# Fitting a nanobody to a charged protein surface

How does a binder grip a surface where acidic and basic side chains lie beside small nonpolar patches? Charged groups give up water when an interface closes over them, and they generally need new partners in return. That is the problem posed by this target, a polyhydroxyalkanoic acid system family protein from Hyphomicrobiales, possibly represented by a single domain.

Target sequence: MAQPIVVTVSHSLGAAEAQRRIARGLEKGKTELSAVFSAFEADWKANHADLRLVALHQQVTAGLDVFDDVVRVEVSLPWYLSALQDKIAGVLKRQSEKALQIGQG

Starting nanobody: QVQLVESGGALVQPGGSLRLSCAASGFTLSTYHMRWYRQAPGKEREWVAGMDTDARRTSYEDSVKGRFTISRDDARNTVYLQMNSLKPEDTAVYYCNVYRPEEYWGQGTQVTVSS

Predicted complex (target, then binder):
Amino acid sequence: MAQPIVVTVSHSLGAAEAQRRIARGLEKGKTELSAVFSAFEADWKANHADLRLVALHQQVTAGLDVFDDVVRVEVSLPWYLSALQDKIAGVLKRQSEKALQIGQG
Amino acid sequence: QVQLVESGGALVQPGGSLRLSCAASGFTLSTYHMRWYRQAPGKEREWVAGMDTDARRTSYEDSVKGRFTISRDDARNTVYLQMNSLKPEDTAVYYCNVYRPEEYWGQGTQVTVSS
Repeated sequence: MAQPIVVTVSHSLGAAEAQRRIARGLEKGKTELSAVFSAFEADWKANHADLRLVALHQQVTAGLDVFDDVVRVEVSLPWYLSALQDKIAGVLKRQSEKALQIGQG
Repeated sequence: QVQLVESGGALVQPGGSLRLSCAASGFTLSTYHMRWYRQAPGKEREWVAGMDTDARRTSYEDSVKGRFTISRDDARNTVYLQMNSLKPEDTAVYYCNVYRPEEYWGQGTQVTVSS
């Protein structure tokens, strides 16, 4: 019984500013991301990023989309990694929330 | 059985228009975030456009903004990519994509823009 991981974070920054903060936050948050992911790459096109992740030696793909009022991350998690679902969702949610507040210092 | 079938690709002259279709079967496409990608010869597959489950939320990569429009027909369980003002650099195989929960791709449809 497999489910996609969907993480959403609401904001009022507009897509352009939110994208800038998310991109900076992914660079800054590499240490915390490495607690779950042994590799993490992002390929940005405008307000979308294709994410290539490795967890437990398995490649996992994700799509990150930045809209005017929400950031959405969807992770394609194979069924044999379902035990990691909550940890992955938690890390991605925390890092996204932290990034959207980076302008405060 | 989940399937995504793209169609509508063709050879067109620069400045022309095409509408691509991605017909979904085995799931209700309006409850998922749907995406279009393209793969040009010798390049990796690249994201082009997306539509959230809330169809008011759409996004496009910079080079297609204002020229391409993603839309959805829930009665036909189909997502579209209307492509206007086509350029040679739009030449690619176009794929639609969804996560359920694994990543699903269609077989692709070839678009060729040639002067």

Every structure and binding effect here is a computed estimate, and none has been measured. Residues are numbered sequentially along each chain, without an antibody numbering scheme. Each mutant makes one change to the binder and is compared with the baseline, the best design up to that point.

## 1. Tyr99→Leu

Q: True or false: Tyr99→Leu is predicted to cost the binder some of its binding to the target.

A: True, and the loss is large. In CDR3, Tyr99 lies against the target's Thr61, Ala62, Glu74, Val75 and Ser76, and hydrogen-bonds to the backbone of Ala62 and Gly63. The mutant yields no reliable complex, so its contacts cannot be read. With the loop as it stands, the smaller leucine apparently cannot stand in for the ring. The starting design remains the baseline.

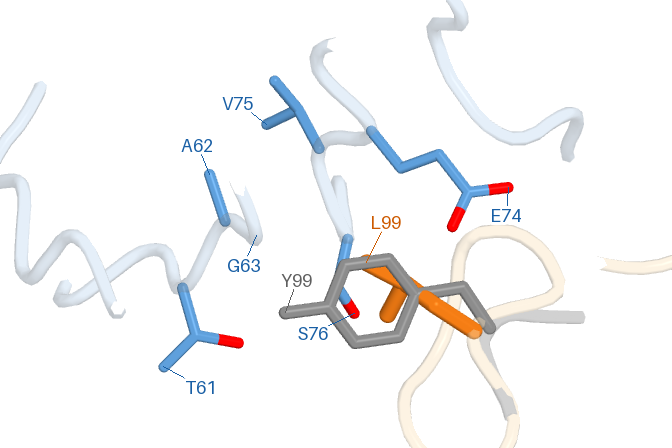
Tyr99→Leu overlaid on the baseline pose near target Thr61, Ala62, Gly63 and Glu74, with the old side chain gray, the new one orange and target residues blue. Dashes in these pictures mark polar contacts in a single prediction; only those that persist from model to model count as bonds in the text.

## 2. Arg35→Leu

Q: Good or bad for predicted binding: Arg35→Leu?

A: Very bad. Arg35, in CDR1, forms salt bridges with the target's Asp65 and Glu74, and without it the model cannot place the binder with confidence. Leucine would cover these neighboring acids without offering a countercharge, which probably explains the loss. Arginine stays.

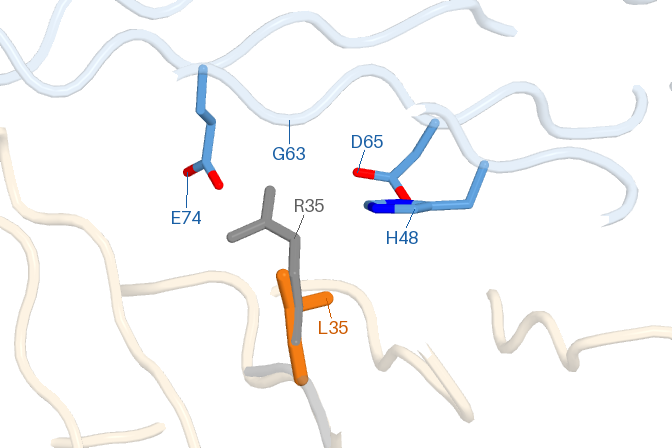
Arg35→Leu overlaid on the baseline pose, with target His48, Asp65 and Glu74.

## 3. Asp52→Val

Q: In the computational model, does Asp52→Val tighten or loosen the complex with the target?

A: It loosens it greatly. Asp52, in CDR2, rests against the target's Phe67 and pairs with the positive charge of Arg72. No dependable pose emerges with valine, which might suit the phenyl ring but cannot form the salt bridge. The change is dropped.

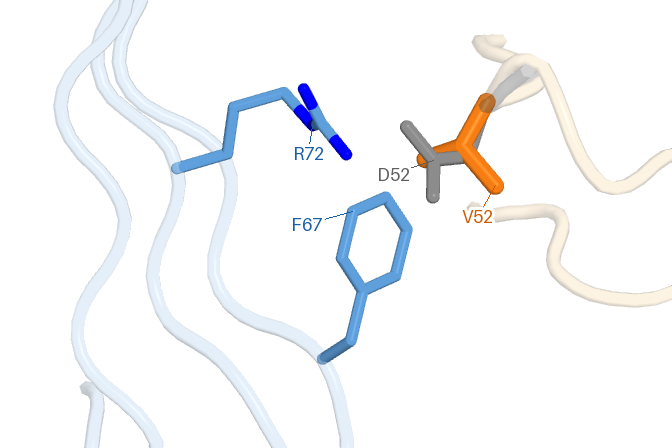
Asp52→Val overlaid on the baseline pose, with target Phe67 and Arg72.

## 4. Asp52→Leu

Q: Tell me if Asp52→Leu compromises predicted binding.

A: Yes, severely. Leucine reaches farther than valine and branches at the same carbon as aspartate, yet the binder again finds no convincing placement. Taken together, these mutants suggest that nonpolar bulk beside the target's Phe67 cannot replace the charge pairing with Arg72. Asp52 is kept.

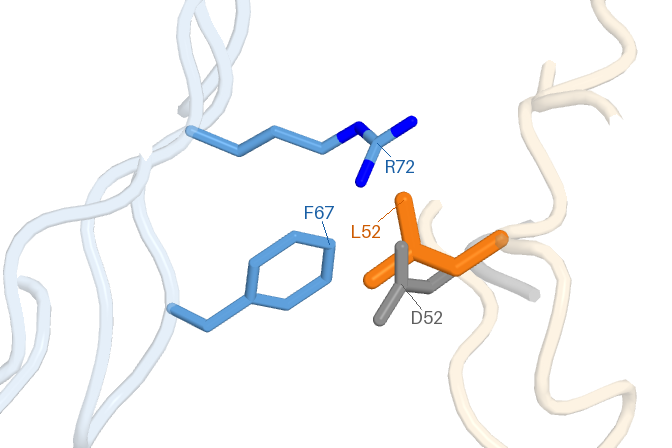
Asp52→Leu beside target Phe67 and Arg72.

## 5. Pro101→Met

Q: Is this binder improved by Pro101→Met, according to the model?

A: It appears not; predicted binding worsens sharply. Pro101, in CDR3, touches Ala2, Gln3 and Pro4 at the target's N-terminus, while its backbone hydrogen-bonds to Ser76. The mutant's docking is too uncertain to interpret. A long, hydrophobic side chain may be hard to accommodate here, and the baseline is unchanged.

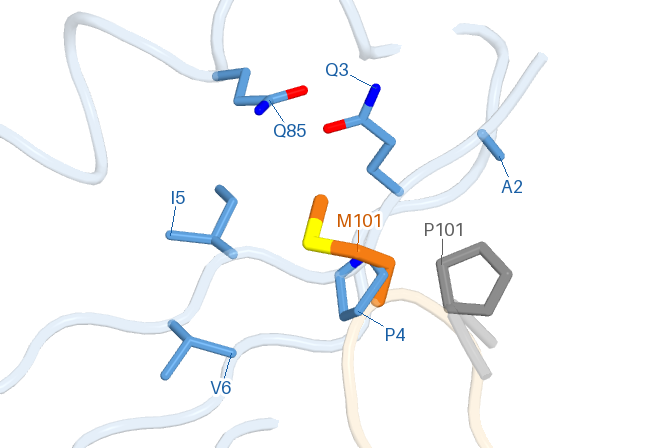
Pro101→Met overlaid on the baseline pose, with target Ala2, Gln3, Pro4, Ile5 and Val6.

## 6. His33→Pro

Q: True or false: His33→Pro would cost the binder some of its modelled binding.

A: True, a great deal of it. His33, in CDR1, hydrogen-bonds to the target's Asp65 and sits against Asp65, Phe67 and Glu74. With proline, no trustworthy complex forms. The imidazole is both polar and aromatic, a plausible match for acids next to a phenyl ring. Proline lacks that chemistry and may also distort the backbone, so histidine stays.

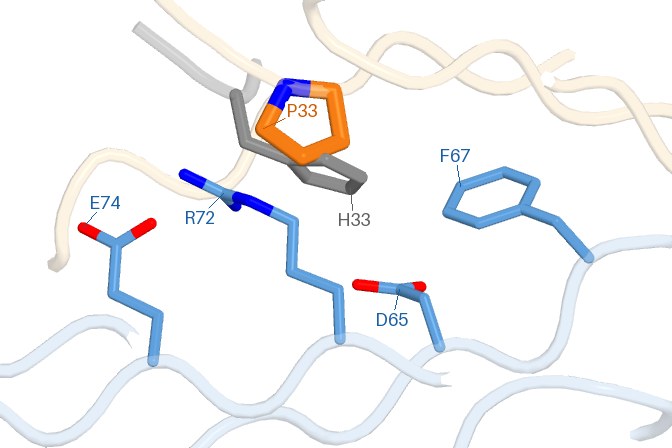
His33→Pro among target Asp65, Phe67, Arg72 and Glu74.

## 7. Glu103→Gln

Q: For computed binding, is Glu103→Gln good or bad?

A: Good. Glu103, in CDR3, hydrogen-bonds to the target's Thr61 and, through its backbone, to Ser76. Glutamine keeps the backbone bond but lacks the one to Thr61 in this model, and the binder's Pro101 loses touch with target Pro4. The contacts therefore do not explain the gain, although shedding a negative charge near an acid-rich surface may help. This mutant becomes the baseline.

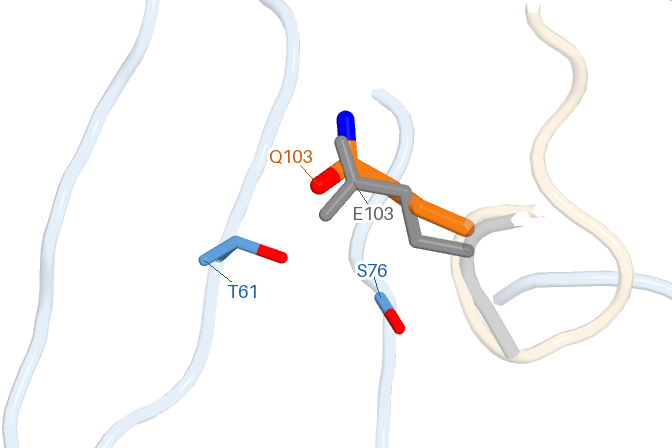
Glu103→Gln with target Thr61 and Ser76.

## 8. Pro101→Tyr

Q: Does Pro101→Tyr tighten or loosen the modelled complex?

A: It loosens it drastically. In the baseline, Pro101 touches the target's Ala2 and keeps its backbone bond to Ser76. Tyrosine, like methionine, leaves the binder without a credible pose. Both are considerably larger than proline, so size is a reasonable suspect. The change is not kept.

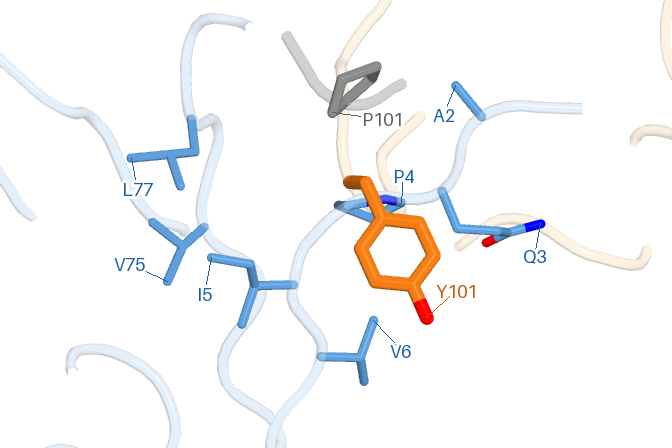
Pro101→Tyr overlaid on the baseline pose, with target Ala2, Gln3, Pro4, Val75 and Leu77.

## 9. Arg57→Tyr

Q: Tell me whether Arg57→Tyr is expected to compromise binding.

A: Yes, badly. Arg57, in CDR2, lies along the target's Phe67 and Val70 and forms a salt bridge with Asp69. The model settles on no clear arrangement for the mutant. A tyrosine ring could in principle cover the nonpolar residues, but it brings no positive charge for Asp69, a likely reason for the loss. Arg57 remains.

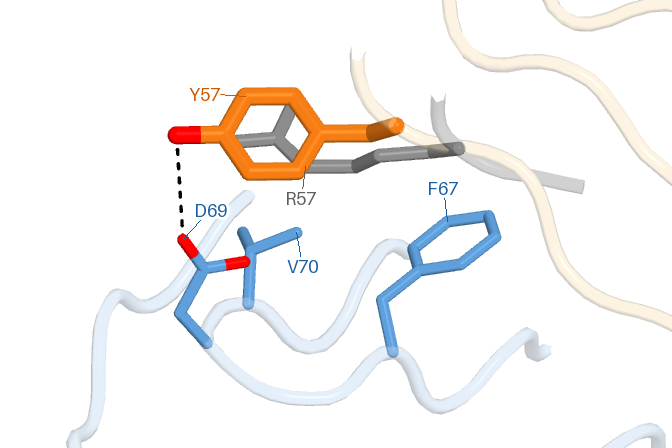
Arg57→Tyr next to target Phe67, Asp69 and Val70.

## 10. Tyr99→Phe

Q: Does the model find this binder improved by Tyr99→Phe?

A: It appears not; predicted binding is about the same. Phenylalanine preserves tyrosine's packing against the target's Pro4, Ala62, Glu74, Val75 and Ser76. Without the hydroxyl, the hydrogen bonds to the backbone of Ala62 and Gly63 disappear, at no evident cost. Nonpolar contact thus seems to matter more here than those bonds. The baseline keeps Tyr99.

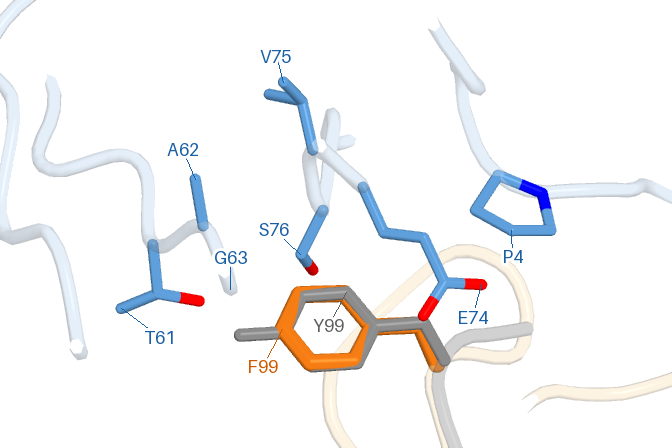
Tyr99→Phe with target Pro4, Ala62, Gly63, Glu74, Val75 and Ser76.

## 11. Arg57→Gly

Q: True or false: Arg57→Gly would weaken predicted binding to the target.

A: True, and by a wide margin. Glycine removes the side chain that covers the target's Phe67 and Val70 and pairs with Asp69, and no reliable pose remains. Since neither a large ring nor an empty space serves, arginine's combination of reach and charge looks important. The change is discarded.

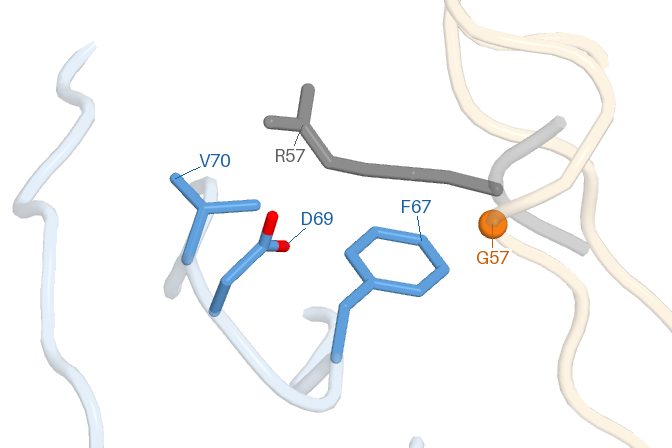
Arg57→Gly next to target Phe67, Asp69 and Val70.

## 12. Tyr32→Glu

Q: Good or bad for modelled binding: Tyr32→Glu?

A: Neither good nor bad. Tyr32, in CDR1, hydrogen-bonds to the backbone of the target's Ala2, and both packs against and hydrogen-bonds to Gln3. Glutamate gives up these contacts and brings a negative charge near target Glu74. The contacts alone would suggest a loss, so perhaps the bonds to the chain end contribute little. With no gain, Tyr32 stays.

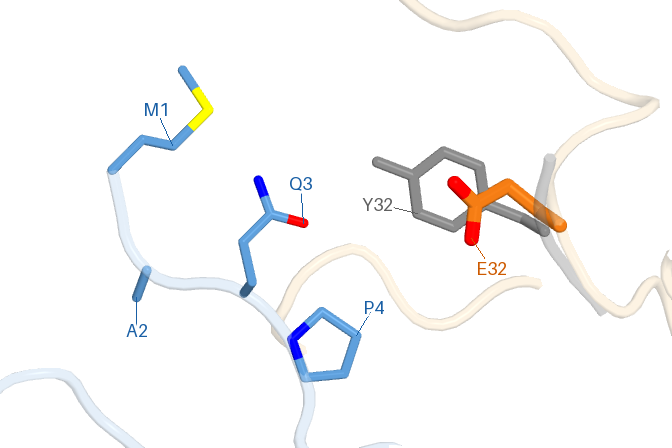
Tyr32→Glu beside target Met1, Ala2, Gln3 and Pro4.

## 13. Pro101→Asp

Q: In the model, does Pro101→Asp tighten or loosen the complex?

A: It tightens it. Aspartate still touches the target's Ala2, while the backbone hydrogen bond to Ser76 passes from binder position 101 to Arg100. The binder's Tyr99 gains contact with target Gly63 and loses Pro4 and Ser76, and its His33 no longer hydrogen-bonds to target Asp65.

No new salt bridge accounts for the gain. A short, polar residue may let CDR3 settle differently without the bulk of methionine or tyrosine. This mutant, carrying Asp101 and Gln103, becomes the baseline.

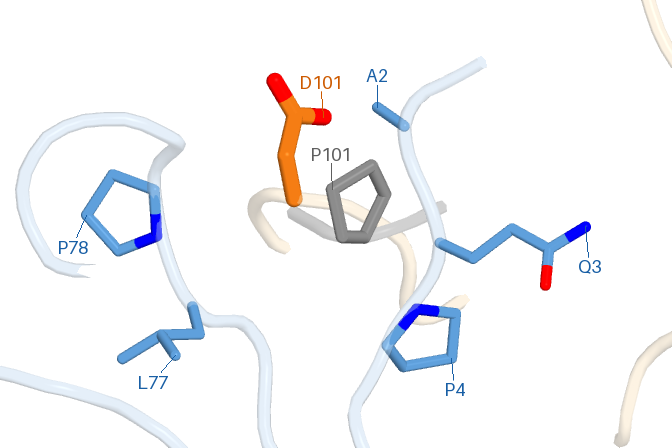
Pro101→Asp with target Ala2, Gln3, Pro4, Leu77 and Pro78.

## 14. His33→Glu

Q: Tell me if His33→Glu compromises binding in the prediction.

A: Yes, heavily. His33 now rests against the target's Asp65 and Phe67 without a hydrogen bond, yet replacing it still leaves the binder's placement unresolved. Glutamate would put a negative charge near target Asp65 and Glu74. Like proline, it also removes the aromatic ring beside Phe67, which may be the common problem. His33 is retained.

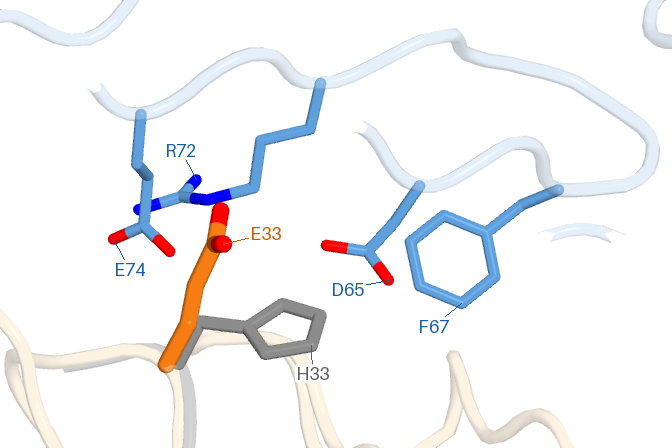
His33→Glu overlaid on the baseline pose, with target Asp65, Phe67, Arg72 and Glu74.

## 15. Tyr99→Asp

Q: Is this binder's predicted binding improved by Tyr99→Asp?

A: It appears not; it is far worse. Tyrosine's packing against the target's Thr61, Ala62, Gly63 and Glu74 is lost, along with its hydrogen bonds to the target backbone. Aspartate instead sits close to the like-charged Glu74. The binder's Arg100 also loses its bond to target Ser76, though Tyr32 gains contact with target Gln3. Repulsion and lost packing probably both contribute, and the change is rejected.

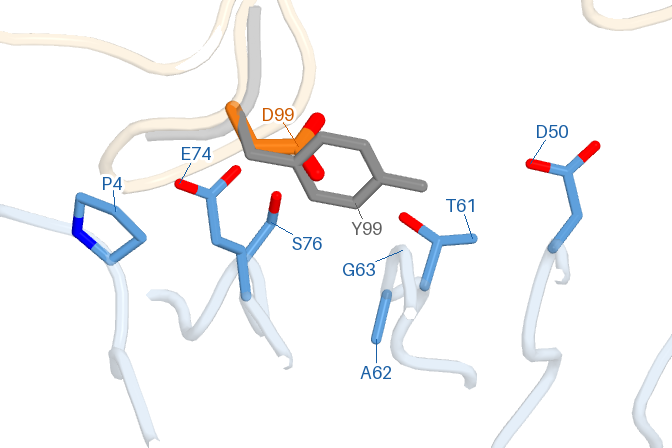
Tyr99→Asp among target Asp50, Thr61, Ala62, Gly63 and Glu74.

## 16. Thr53→Ile

Q: True or false: Thr53→Ile would cost the binder some of its computed binding.

A: False; binding is predicted to hold at about the same level. Threonine and isoleucine alike only graze the target's Arg72 from this CDR2 position. Exchanging a hydroxyl for more hydrocarbon presumably matters little where there is so little contact. The baseline keeps Thr53.

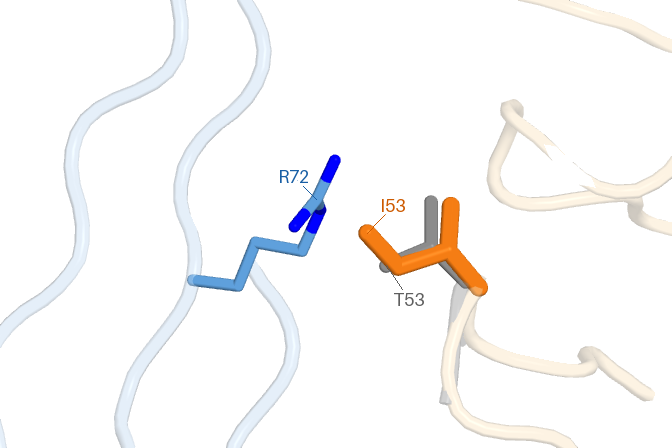
Thr53→Ile near target Arg72.

## 17. Tyr99→Leu

Q: Good or bad for predicted binding: Tyr99→Leu, made in the current baseline?

A: Good. Leucine keeps contact with the target's Ala62 and Glu74, giving up tyrosine's packing with Thr61 and Gly63 and its hydrogen bonds to the target backbone. The binder's Tyr32 gains contact with target Pro4, while Gln103 loses a hydrogen bond it makes to target Thr61 in the baseline. These contacts do not make the gain obvious.

The same change is very damaging in mutant 1, where the binder has Pro101 and Glu103. With Asp101 and Gln103, CDR3 may sit in a way that suits a smaller nonpolar residue, though neither neighbor can be credited alone. This mutant becomes the baseline.

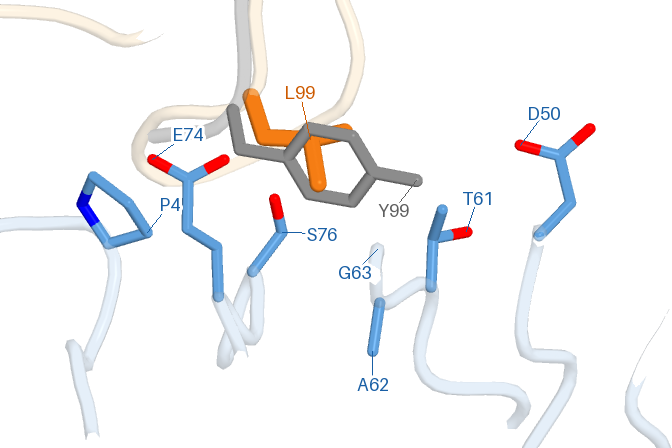
Tyr99→Leu among target Pro4, Thr61, Ala62, Gly63, Glu74 and Ser76.

## 18. Arg100→Pro

Q: In the computed complex, does Arg100→Pro tighten or loosen the binder's hold?

A: It loosens it considerably. The backbone of Arg100, in CDR3, hydrogen-bonds to the target's Ser76. Proline instead makes a backbone bond to Thr61 and presses against Thr61 and Ala62.

The effects spread. The binder's Leu99 leaves target Ala62, Tyr37 stops packing against target Asp50, and His33 trades target Glu74 for Arg72, while the binder's Val2 picks up target Met1. Proline's constrained backbone probably redirects the loop and shifts the wider interface. Arg100 stays.

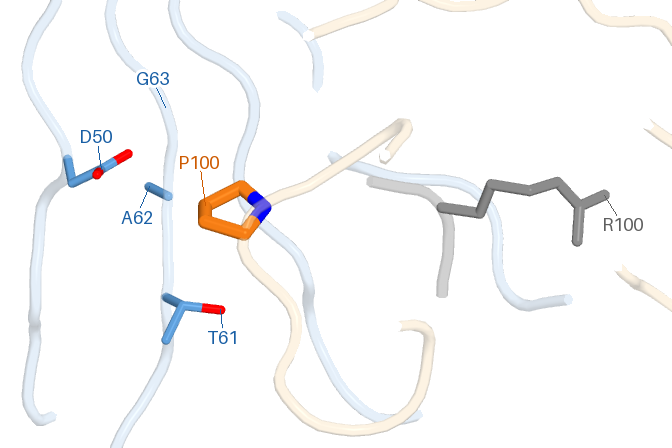
Arg100→Pro with the baseline binder overlaid on the mutant's pose, near target Asp50, Thr61, Ala62 and Gly63.

## The resulting design

The best design is mutant 17, which carries Glu103→Gln, Pro101→Asp and Tyr99→Leu, all in CDR3. It is predicted to bind far better than the starting nanobody, and its interface is modelled with confidence.

Final sequence: QVQLVESGGALVQPGGSLRLSCAASGFTLSTYHMRWYRQAPGKEREWVAGMDTDARRTSYEDSVKGRFTISRDDARNTVYLQMNSLKPEDTAVYYCNVLRDEQYWGQGTQVTVSS

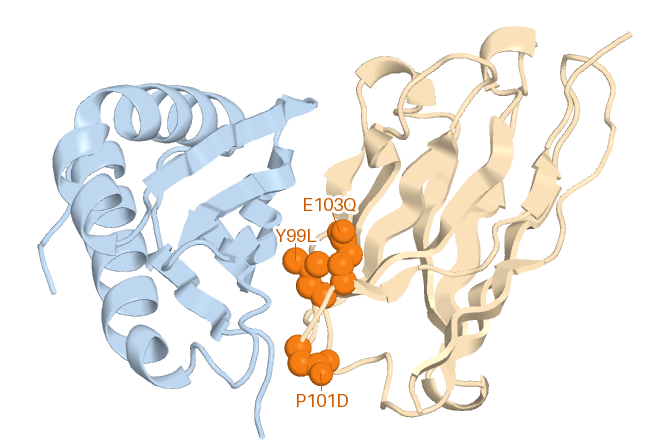
The whole final complex, with the target pale blue, the binder pale orange and the side chains that differ from the start as orange spheres.

## What this target wants from a binder

The predictions favor matching charges across the target's strands. The binder's Arg35 meets Asp65 and Glu74, its Asp52 meets Arg72, and its Arg57 meets Asp69 while covering Phe67 and Val70. Histidine is favored at binder position 33, against the target's Asp65, Phe67 and Glu74. In the framework, Tyr37 hydrogen-bonds to target Asp50, Glu46 touches target Lys45, and Trp47 lies against target Lys45 and His48, though no mutant tests their importance.

In CDR3, the models favor an uncharged, largely nonpolar residue at 99 against the target's Ala62 and Glu74, with leucine preferred once Asp101 and Gln103 are present. They also favor a backbone at 100 that can reach target Ser76, a short polar aspartate at 101 and a neutral glutamine at 103. Binder positions 32 and 53 tolerate the changes tried.

The predictions argue against uncharged replacements at 35, 52 and 57, acids at 33 or 99, large hydrophobic side chains at 101, and proline at 33 or 100. They also favor judging each CDR3 residue together with its neighbors, since the same side chain can hurt in one version of the loop and help in another.